The surface we are looking at combines several short strands with the loops beside them. It is rich in acidic side chains, with hydrophobic residues and the occasional arginine among them. It belongs to a bacterial DUF4314 domain-containing protein, and our binder is a nanobody.

Here is the target: MSYQKGDRVRLVRMGDDPDPVAPGTEGVVVHTADLYFPGERPQMQVSVNWDNGRSLSCIVPPDVLIRVDSAQP

And here is the starting nanobody: QVQLVESGGGLVQAGGSLRLSCAASGSSGGSYIMGWYRQAPGKQRELVATIYSFDETDYADSVKGRFTISRDNAKNTVYLQMNSLKPEDTAVYYCRHGERREIGAENYWGQGTQVTVSS

Modelled complex:
Amino acid sequence: MSYQKGDRVRLVRMGDDPDPVAPGTEGVVVHTADLYFPGERPQMQVSVNWDNGRSLSCIVPPDVLIRVDSAQP
Amino acid sequence: QVQLVESGGGLVQAGGSLRLSCAASGSSGGSYIMGWYRQAPGKQRELVATIYSFDETDYADSVKGRFTISRDNAKNTVYLQMNSLKPEDTAVYYCRHGERREIGAENYWGQGTQVTVSS
């Protein structure tokens, strides 16, 4: 569940948000940051340039992304 | 900016119950982390309970089975139901809201509400 700049991803689900990116939307990761607060589960902010023009960040977990490989074996 | 308004604290006898509320305003909604922390005099602030997206929850071991965190996303409000209170639960309880969807992720804290449990 590690992501890096340049990864192509697809959104599987986004947690509560008043205007979420739709599941199935693809985009490219442009930034990641570790989010930590003592006593809480570690999270990662994954900032994505979505193909639909949005740039809303994902919070993983609990949001679910999958890495989309364009070059399959 | 997110503003947090806490309520429900007070004085209660051991074995009693209290329900804390924390209403968030100015939030984008859909916060992934809302939770309760507490701090007794001379001690470090500690996690009590956190509620995540999809209603996943974590509790400190010292409160499991006695406290329940819940929320109402339509009202941007999180609750802490505290049952079977003990003198050791005496502390200032703080609500925390972790905004994570925007650049520069922010943590917001309420001003705290005093809970005092008398023996």

However plausible they seem, all structures and binding effects here are computed, not measured. Residues are numbered sequentially along each chain, not by an antibody scheme. We compare each variant with the parent sequence, meaning the best design so far. At the outset, the nanobody cannot be placed reliably on the target.

## Variant 1: position 50

We begin in CDR2 with p.Thr50Arg, which is expected to reduce affinity. A small polar side chain becomes long and positive, but neither version docks convincingly, so contacts cannot tell us why. We keep threonine.

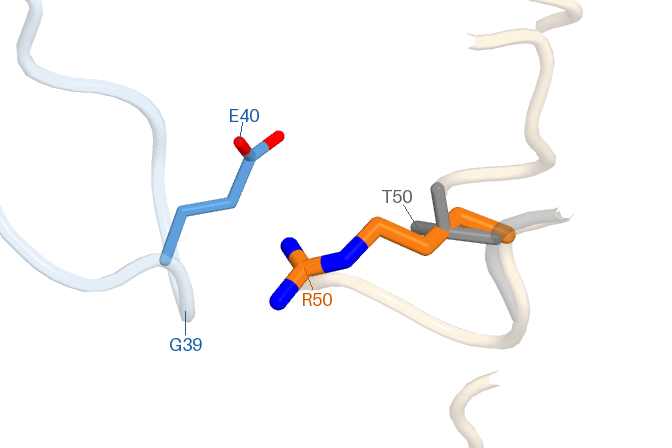
Here p.Thr50Arg appears with the old binder laid onto the new pose, the old side chain gray, the new one orange, and target Gly39 and Glu40 blue. Throughout, dashed lines are the polar contacts of just the one model drawn; some don't hold up in repeat predictions, and the text doesn't count them.

## Variant 2: positions 52 and 57

Still in CDR2, p.Tyr52Gly + p.Thr57Tyr underperforms in silico and is dropped. One ring goes and another arrives, with no dependable complex to interpret before or after.

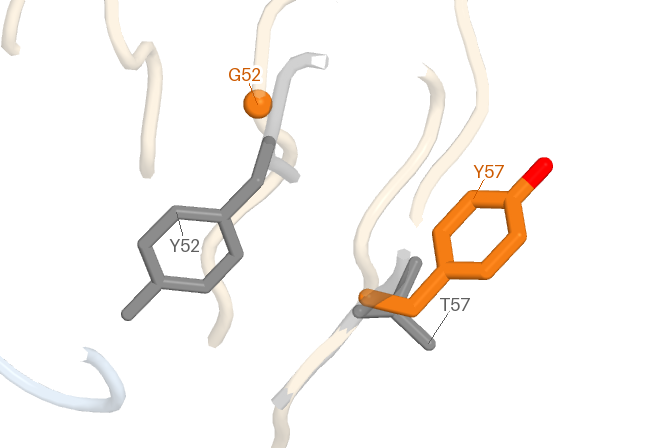
For p.Tyr52Gly + p.Thr57Tyr, the old binder is laid onto the new pose, with no target residue near enough to draw.

## Variant 3: position 52

With p.Tyr52Asn, predicted binding is weaker. The side chain stays polar but loses its ring. Placement remains uncertain, and tyrosine stays.

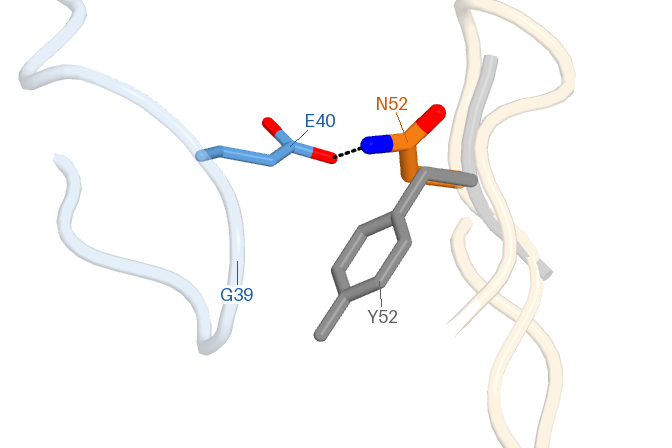
Target Gly39 and Glu40 accompany p.Tyr52Asn, with the old binder laid onto the new pose.

## Variant 4: position 52

On its own, p.Tyr52Gly is expected to give a weaker binder, so we leave it behind. We still have no trustworthy contacts, but glycine and asparagine together suggest that this position needs some bulk.

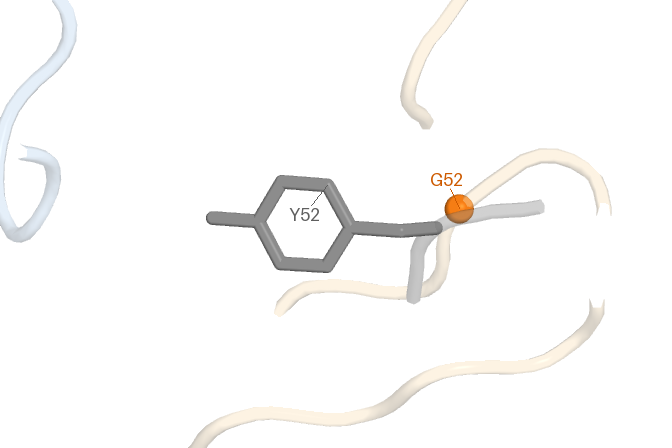
The old binder overlays the new pose for p.Tyr52Gly, with no target residue in drawing range.

## Variant 5: position 30

Over in CDR1, p.Gly30Phe is expected to enhance affinity. A credible complex now emerges, with the ring lying against target Asp16, Asp17 and Pro18. Aromatic rings pair well with proline, and replacing glycine may also steady the loop. This becomes the parent sequence.

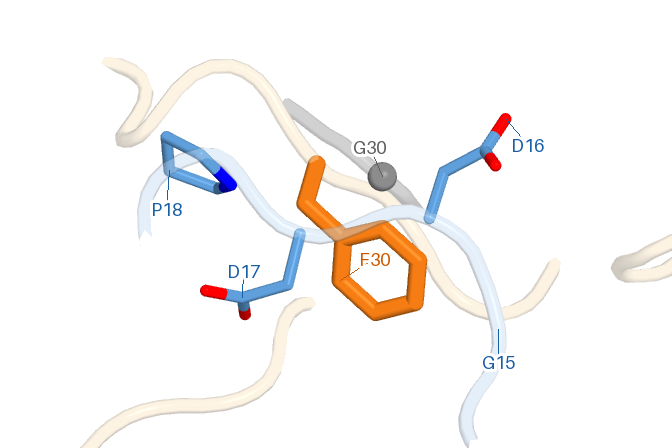
We see p.Gly30Phe beside target Gly15, Asp16, Asp17 and Pro18.

## Variant 6: position 104

In CDR3, p.Gly104Ser underperforms in silico. Glycine only grazes target Gln45, yet with serine the binding arrangement becomes uncertain. Perhaps the loop needs glycine's small size or backbone freedom. We retain it.

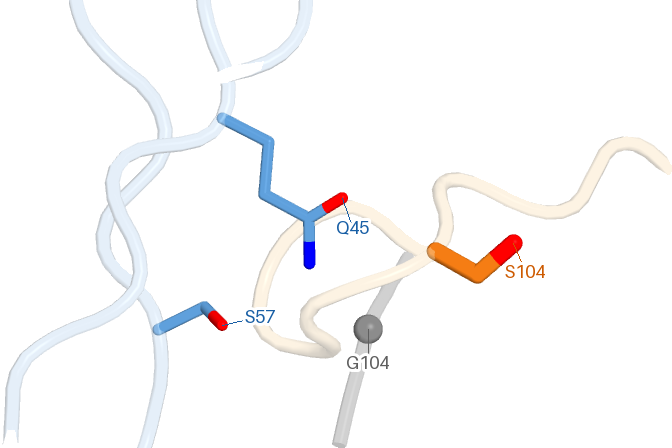
The p.Gly104Ser variant is laid onto the earlier pose, with target Gln45 and Ser57.

## Variant 7: position 52

Predicted binding is essentially unchanged by p.Tyr52Arg. Like tyrosine, arginine rests against target Arg41 and Gln43 and hydrogen-bonds to the Arg41 backbone. Binder Leu47 gains contact with target Glu40, but placing positive charge near Arg41 may offset that. The parent sequence stands.

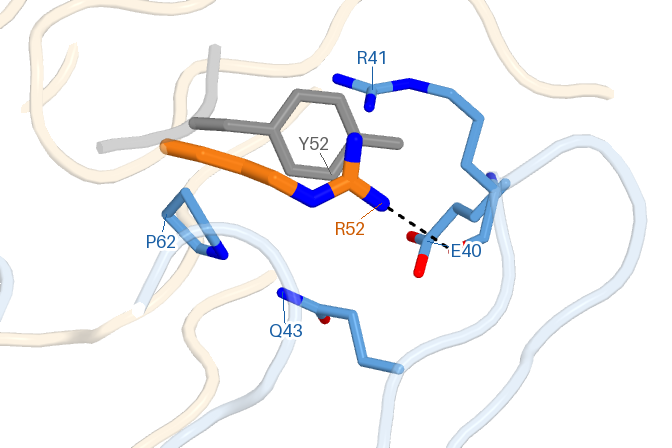
Target Glu40, Arg41, Gln43 and Pro62 are drawn around p.Tyr52Arg.

## Variant 8: position 104

Next, p.Gly104Leu is expected to reduce affinity. Glycine's light touch on target Gln45 gives way to an unreliable placement. Both a small polar and a larger hydrophobic replacement fare worse, which points toward a constraint on space or backbone shape. Glycine stays.

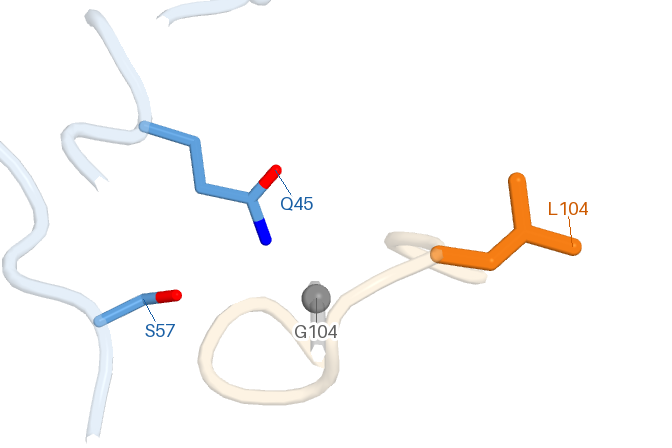
This view shows p.Gly104Leu with target Gln45 and Ser57.

## Variant 9: positions 30 and 58

The pair p.Phe30Tyr + p.Asp58Ser performs about like the parent sequence in silico and is not adopted. Tyrosine covers the same target stretch, Asp16 to Pro18. In CDR2, serine gives up the salt bridge to target Arg41, while binder Leu47 picks up target Glu40. That bridge may be dispensable, or its loss compensated.

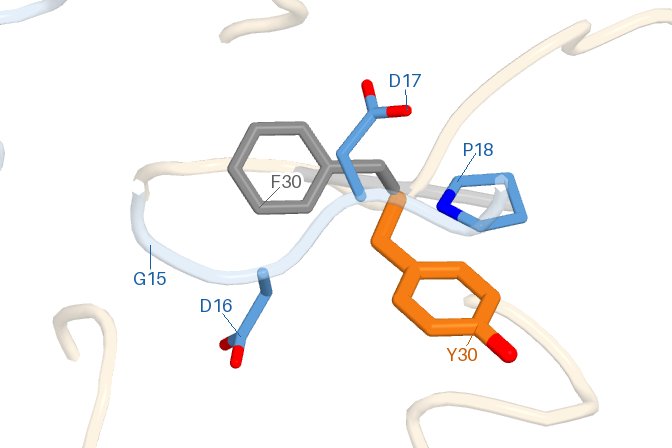
Here is p.Phe30Tyr beside target Gly15 through Pro18.

## Variant 10: position 103

The CDR3 variant p.Ile103Phe is expected to be a stronger binder. Isoleucine merely brushes target Gln45 and Ser47, whereas phenylalanine settles against Val30, Ser47, Asn49 and Ser55, its backbone hydrogen-bonding to Ser47, Ser55 and Ser57. Binder Arg101 and Glu102 also gain hydrogen bonds along target Ser55 to Ser57. The broad ring plausibly seats the loop so that the backbones can pair. We carry it forward.

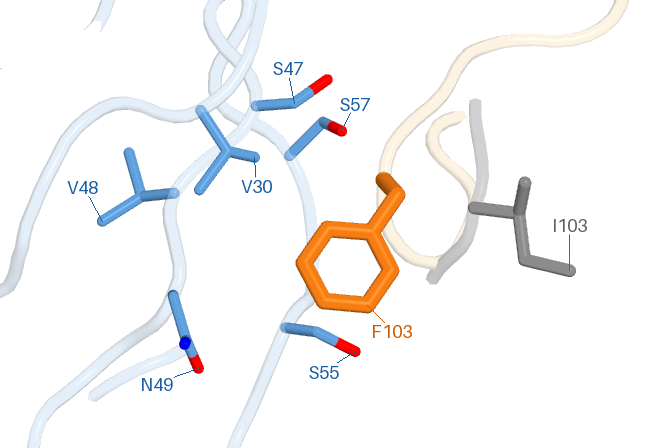
Around p.Ile103Phe are target Val30, Ser47, Val48, Asn49, Ser55 and Ser57.

## Variant 11: positions 53 and 101

With p.Ser53Arg + p.Arg101Phe, predicted binding is far weaker. Beforehand, Ser53 in CDR2 meets target Pro62, and Arg101 in CDR3 bonds through its backbone to target Ser57. Afterwards, no convincing complex remains. Crowding at position 53 is possible, but we cannot separate the mutations, and we keep neither.

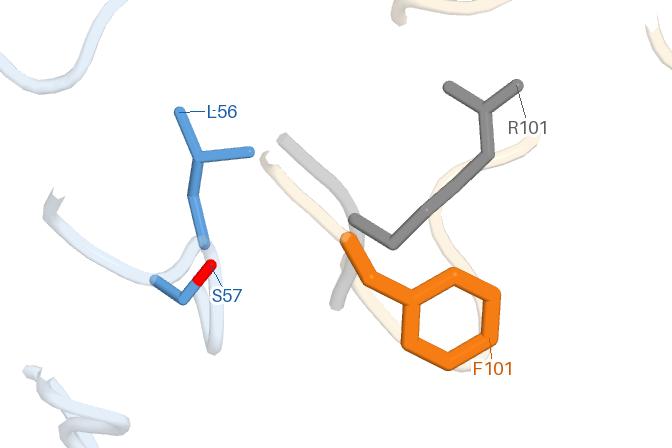
The p.Arg101Phe mutation appears with target Leu56 and Ser57.

## Variant 12: positions 29 and 102

Spanning CDR1 and CDR3, p.Gly29Phe + p.Glu102Arg underperforms in silico. Gly29 skims target Pro18, while phenylalanine finds no lasting partner. Arg102 trades hydrogen bonds to target Ser55 and Leu56 for contact with Leu56 and a salt bridge to Asp17, but approaches the target's positive Arg54.

Binder Arg100 gains contacts, including a bridge to target Glu40, while binder Phe30 and Tyr32 lose some. The new salt bridges apparently do not repay the disruption, and the parent sequence stands.

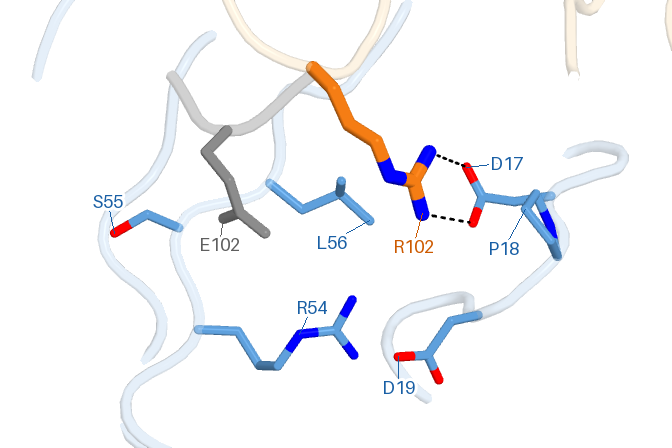
We see p.Glu102Arg with target residues including Asp17, Arg54, Ser55 and Leu56.

## Variant 13: positions 52 and 101

The combination p.Tyr52Ile + p.Arg101Ser outperforms the parent sequence in silico and replaces it. Isoleucine loses tyrosine's hydrogen bond to target Arg41 and only grazes Gln43 and Pro62. Ser101 preserves the bonds to target Ser57, which use the binder's backbone.

Elsewhere, binder Ser53 gains contacts with target Gly15 and Asp16, and binder Phe103 a backbone bond to target Gln45. Other contacts go, including binder Glu56's bridge to target Arg41. The loops may sit better overall, but neither mutation alone can take the credit.

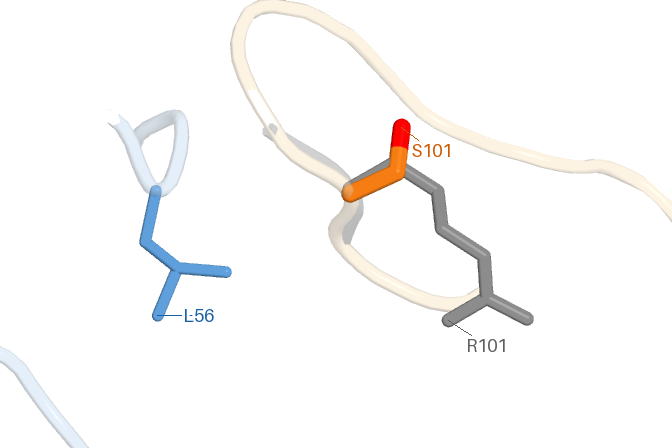
Target Leu56 is drawn beside p.Arg101Ser.

## Variant 14: positions 53 and 100

Together, p.Ser53Arg + p.Arg100Tyr are expected to reduce affinity greatly, and both are dropped. In the parent sequence, Ser53 contacts target Gly15, Asp16 and Pro62. Arg100 in CDR3 lies against target Met14 and Leu56 and forms salt bridges with Asp17 and Asp63. The variant cannot be placed reliably. Losing that charge pairing could explain it, though arginine at 53 is common to both large setbacks.

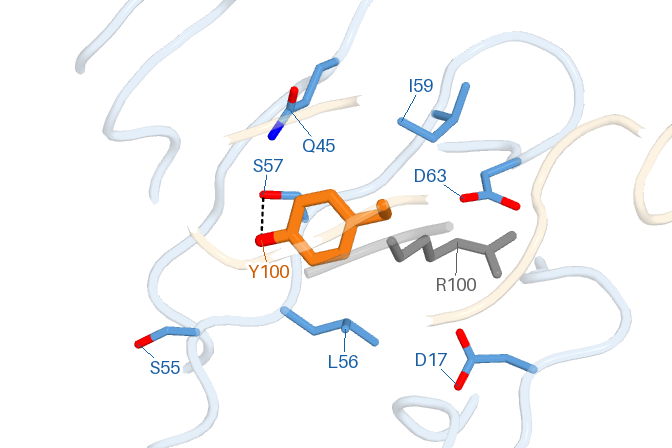
Here p.Arg100Tyr is shown among target residues including Asp17, Leu56 and Asp63.

## Variant 15: positions 30 and 56

For p.Phe30Ser + p.Glu56Asp, predicted binding is stronger, and we adopt both. Serine exchanges the ring's contacts for a hydrogen bond to target Asp17. In CDR2, Glu56 has no steady partner, whereas the shorter aspartate bridges to target Arg41.

Binder Tyr32 and Ile52 settle against target Leu35 and Pro62, respectively, while binder Ala105 loses a backbone bond to target Gln45. Better polar pairing is a reasonable explanation, though each mutation's share is unknown.

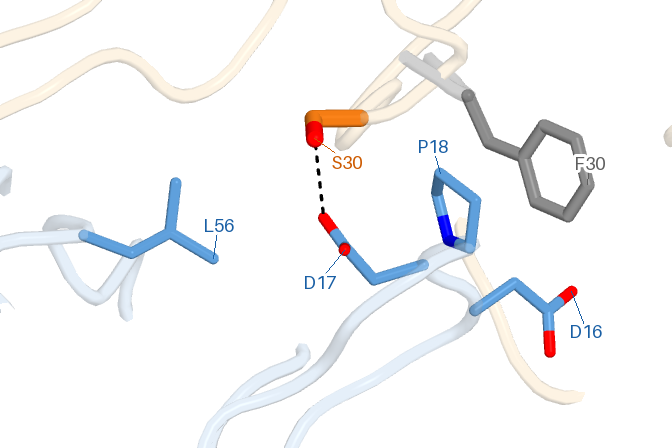
Target Asp16, Asp17, Pro18 and Leu56 accompany p.Phe30Ser.

## Variant 16: position 53

In CDR2, p.Ser53Asn leaves predicted binding about the same. Asparagine keeps the hydrogen bond to the backbone of target Asp16 but loses contact with Gly15 and Pro62. Binder Phe54 shifts from target Arg13, Gly15 and Pro62 to Asp16. The contacts do not readily explain why this costs so little. We keep serine.

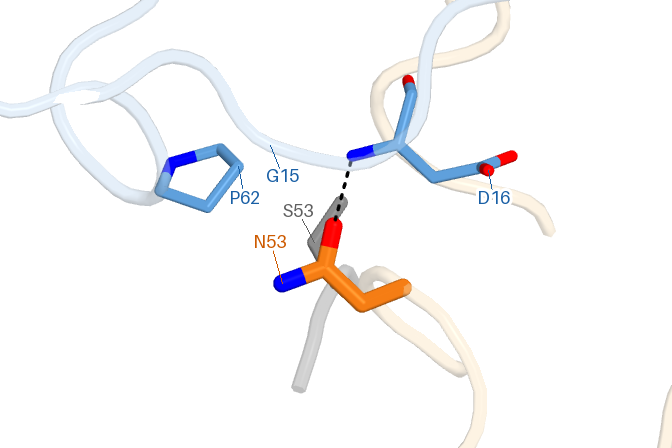
This view shows p.Ser53Asn with target Gly15, Asp16 and Pro62.

## What the predictions favor

The best design overall is variant 15, which is expected to be a far stronger binder than the start and has a confidently modelled interface. Relative to the start, it carries p.Gly30Ser + p.Tyr52Ile + p.Glu56Asp + p.Arg101Ser + p.Ile103Phe.

Its sequence is: QVQLVESGGGLVQAGGSLRLSCAASGSSGSSYIMGWYRQAPGKQRELVATIISFDDTDYADSVKGRFTISRDNAKNTVYLQMNSLKPEDTAVYYCRHGERSEFGAENYWGQGTQVTVSS

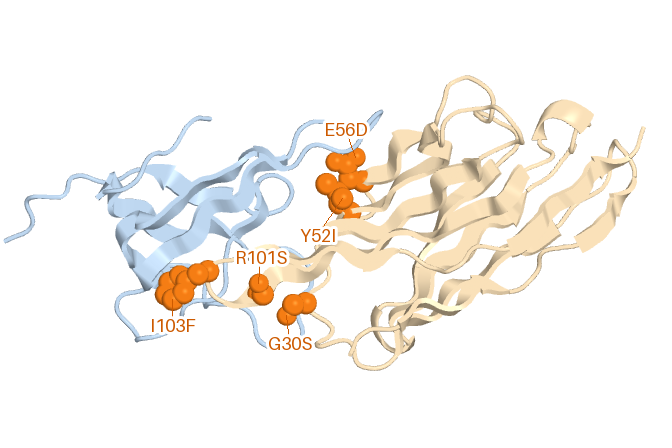
The whole complex shows the target in pale blue, the binder in pale orange, and side chains that differ from the start as orange spheres.

So what does this target want? In CDR3, the predictions favor phenylalanine at 103 against the target's strands, glycine at 104, and a backbone that pairs with target Ser55 and Ser57, for which serine suffices at 101.

They also favor locally matched charges: binder Arg100 facing target Asp17 and Asp63, Arg96 facing target Glu40, and Asp56 and Asp58 facing target Arg41, though Asp58 may be replaceable. Framework Tyr37, Leu47 and Trp109, never varied here, cover the target loop from Phe37 to Glu40. Binder position 30 can engage target Asp17 with either a ring or a small hydrogen-bonding side chain, 52 appears to need some bulk, and 53 suits a compact polar residue.

Finally, the predictions argue against serine or leucine at 104 and, in the starting background, against arginine at 50 and glycine or asparagine at 52. Arginine at 53 or 102 and aromatic rings at 29, 100 or 101 also deserve caution, although we see those only in paired mutations.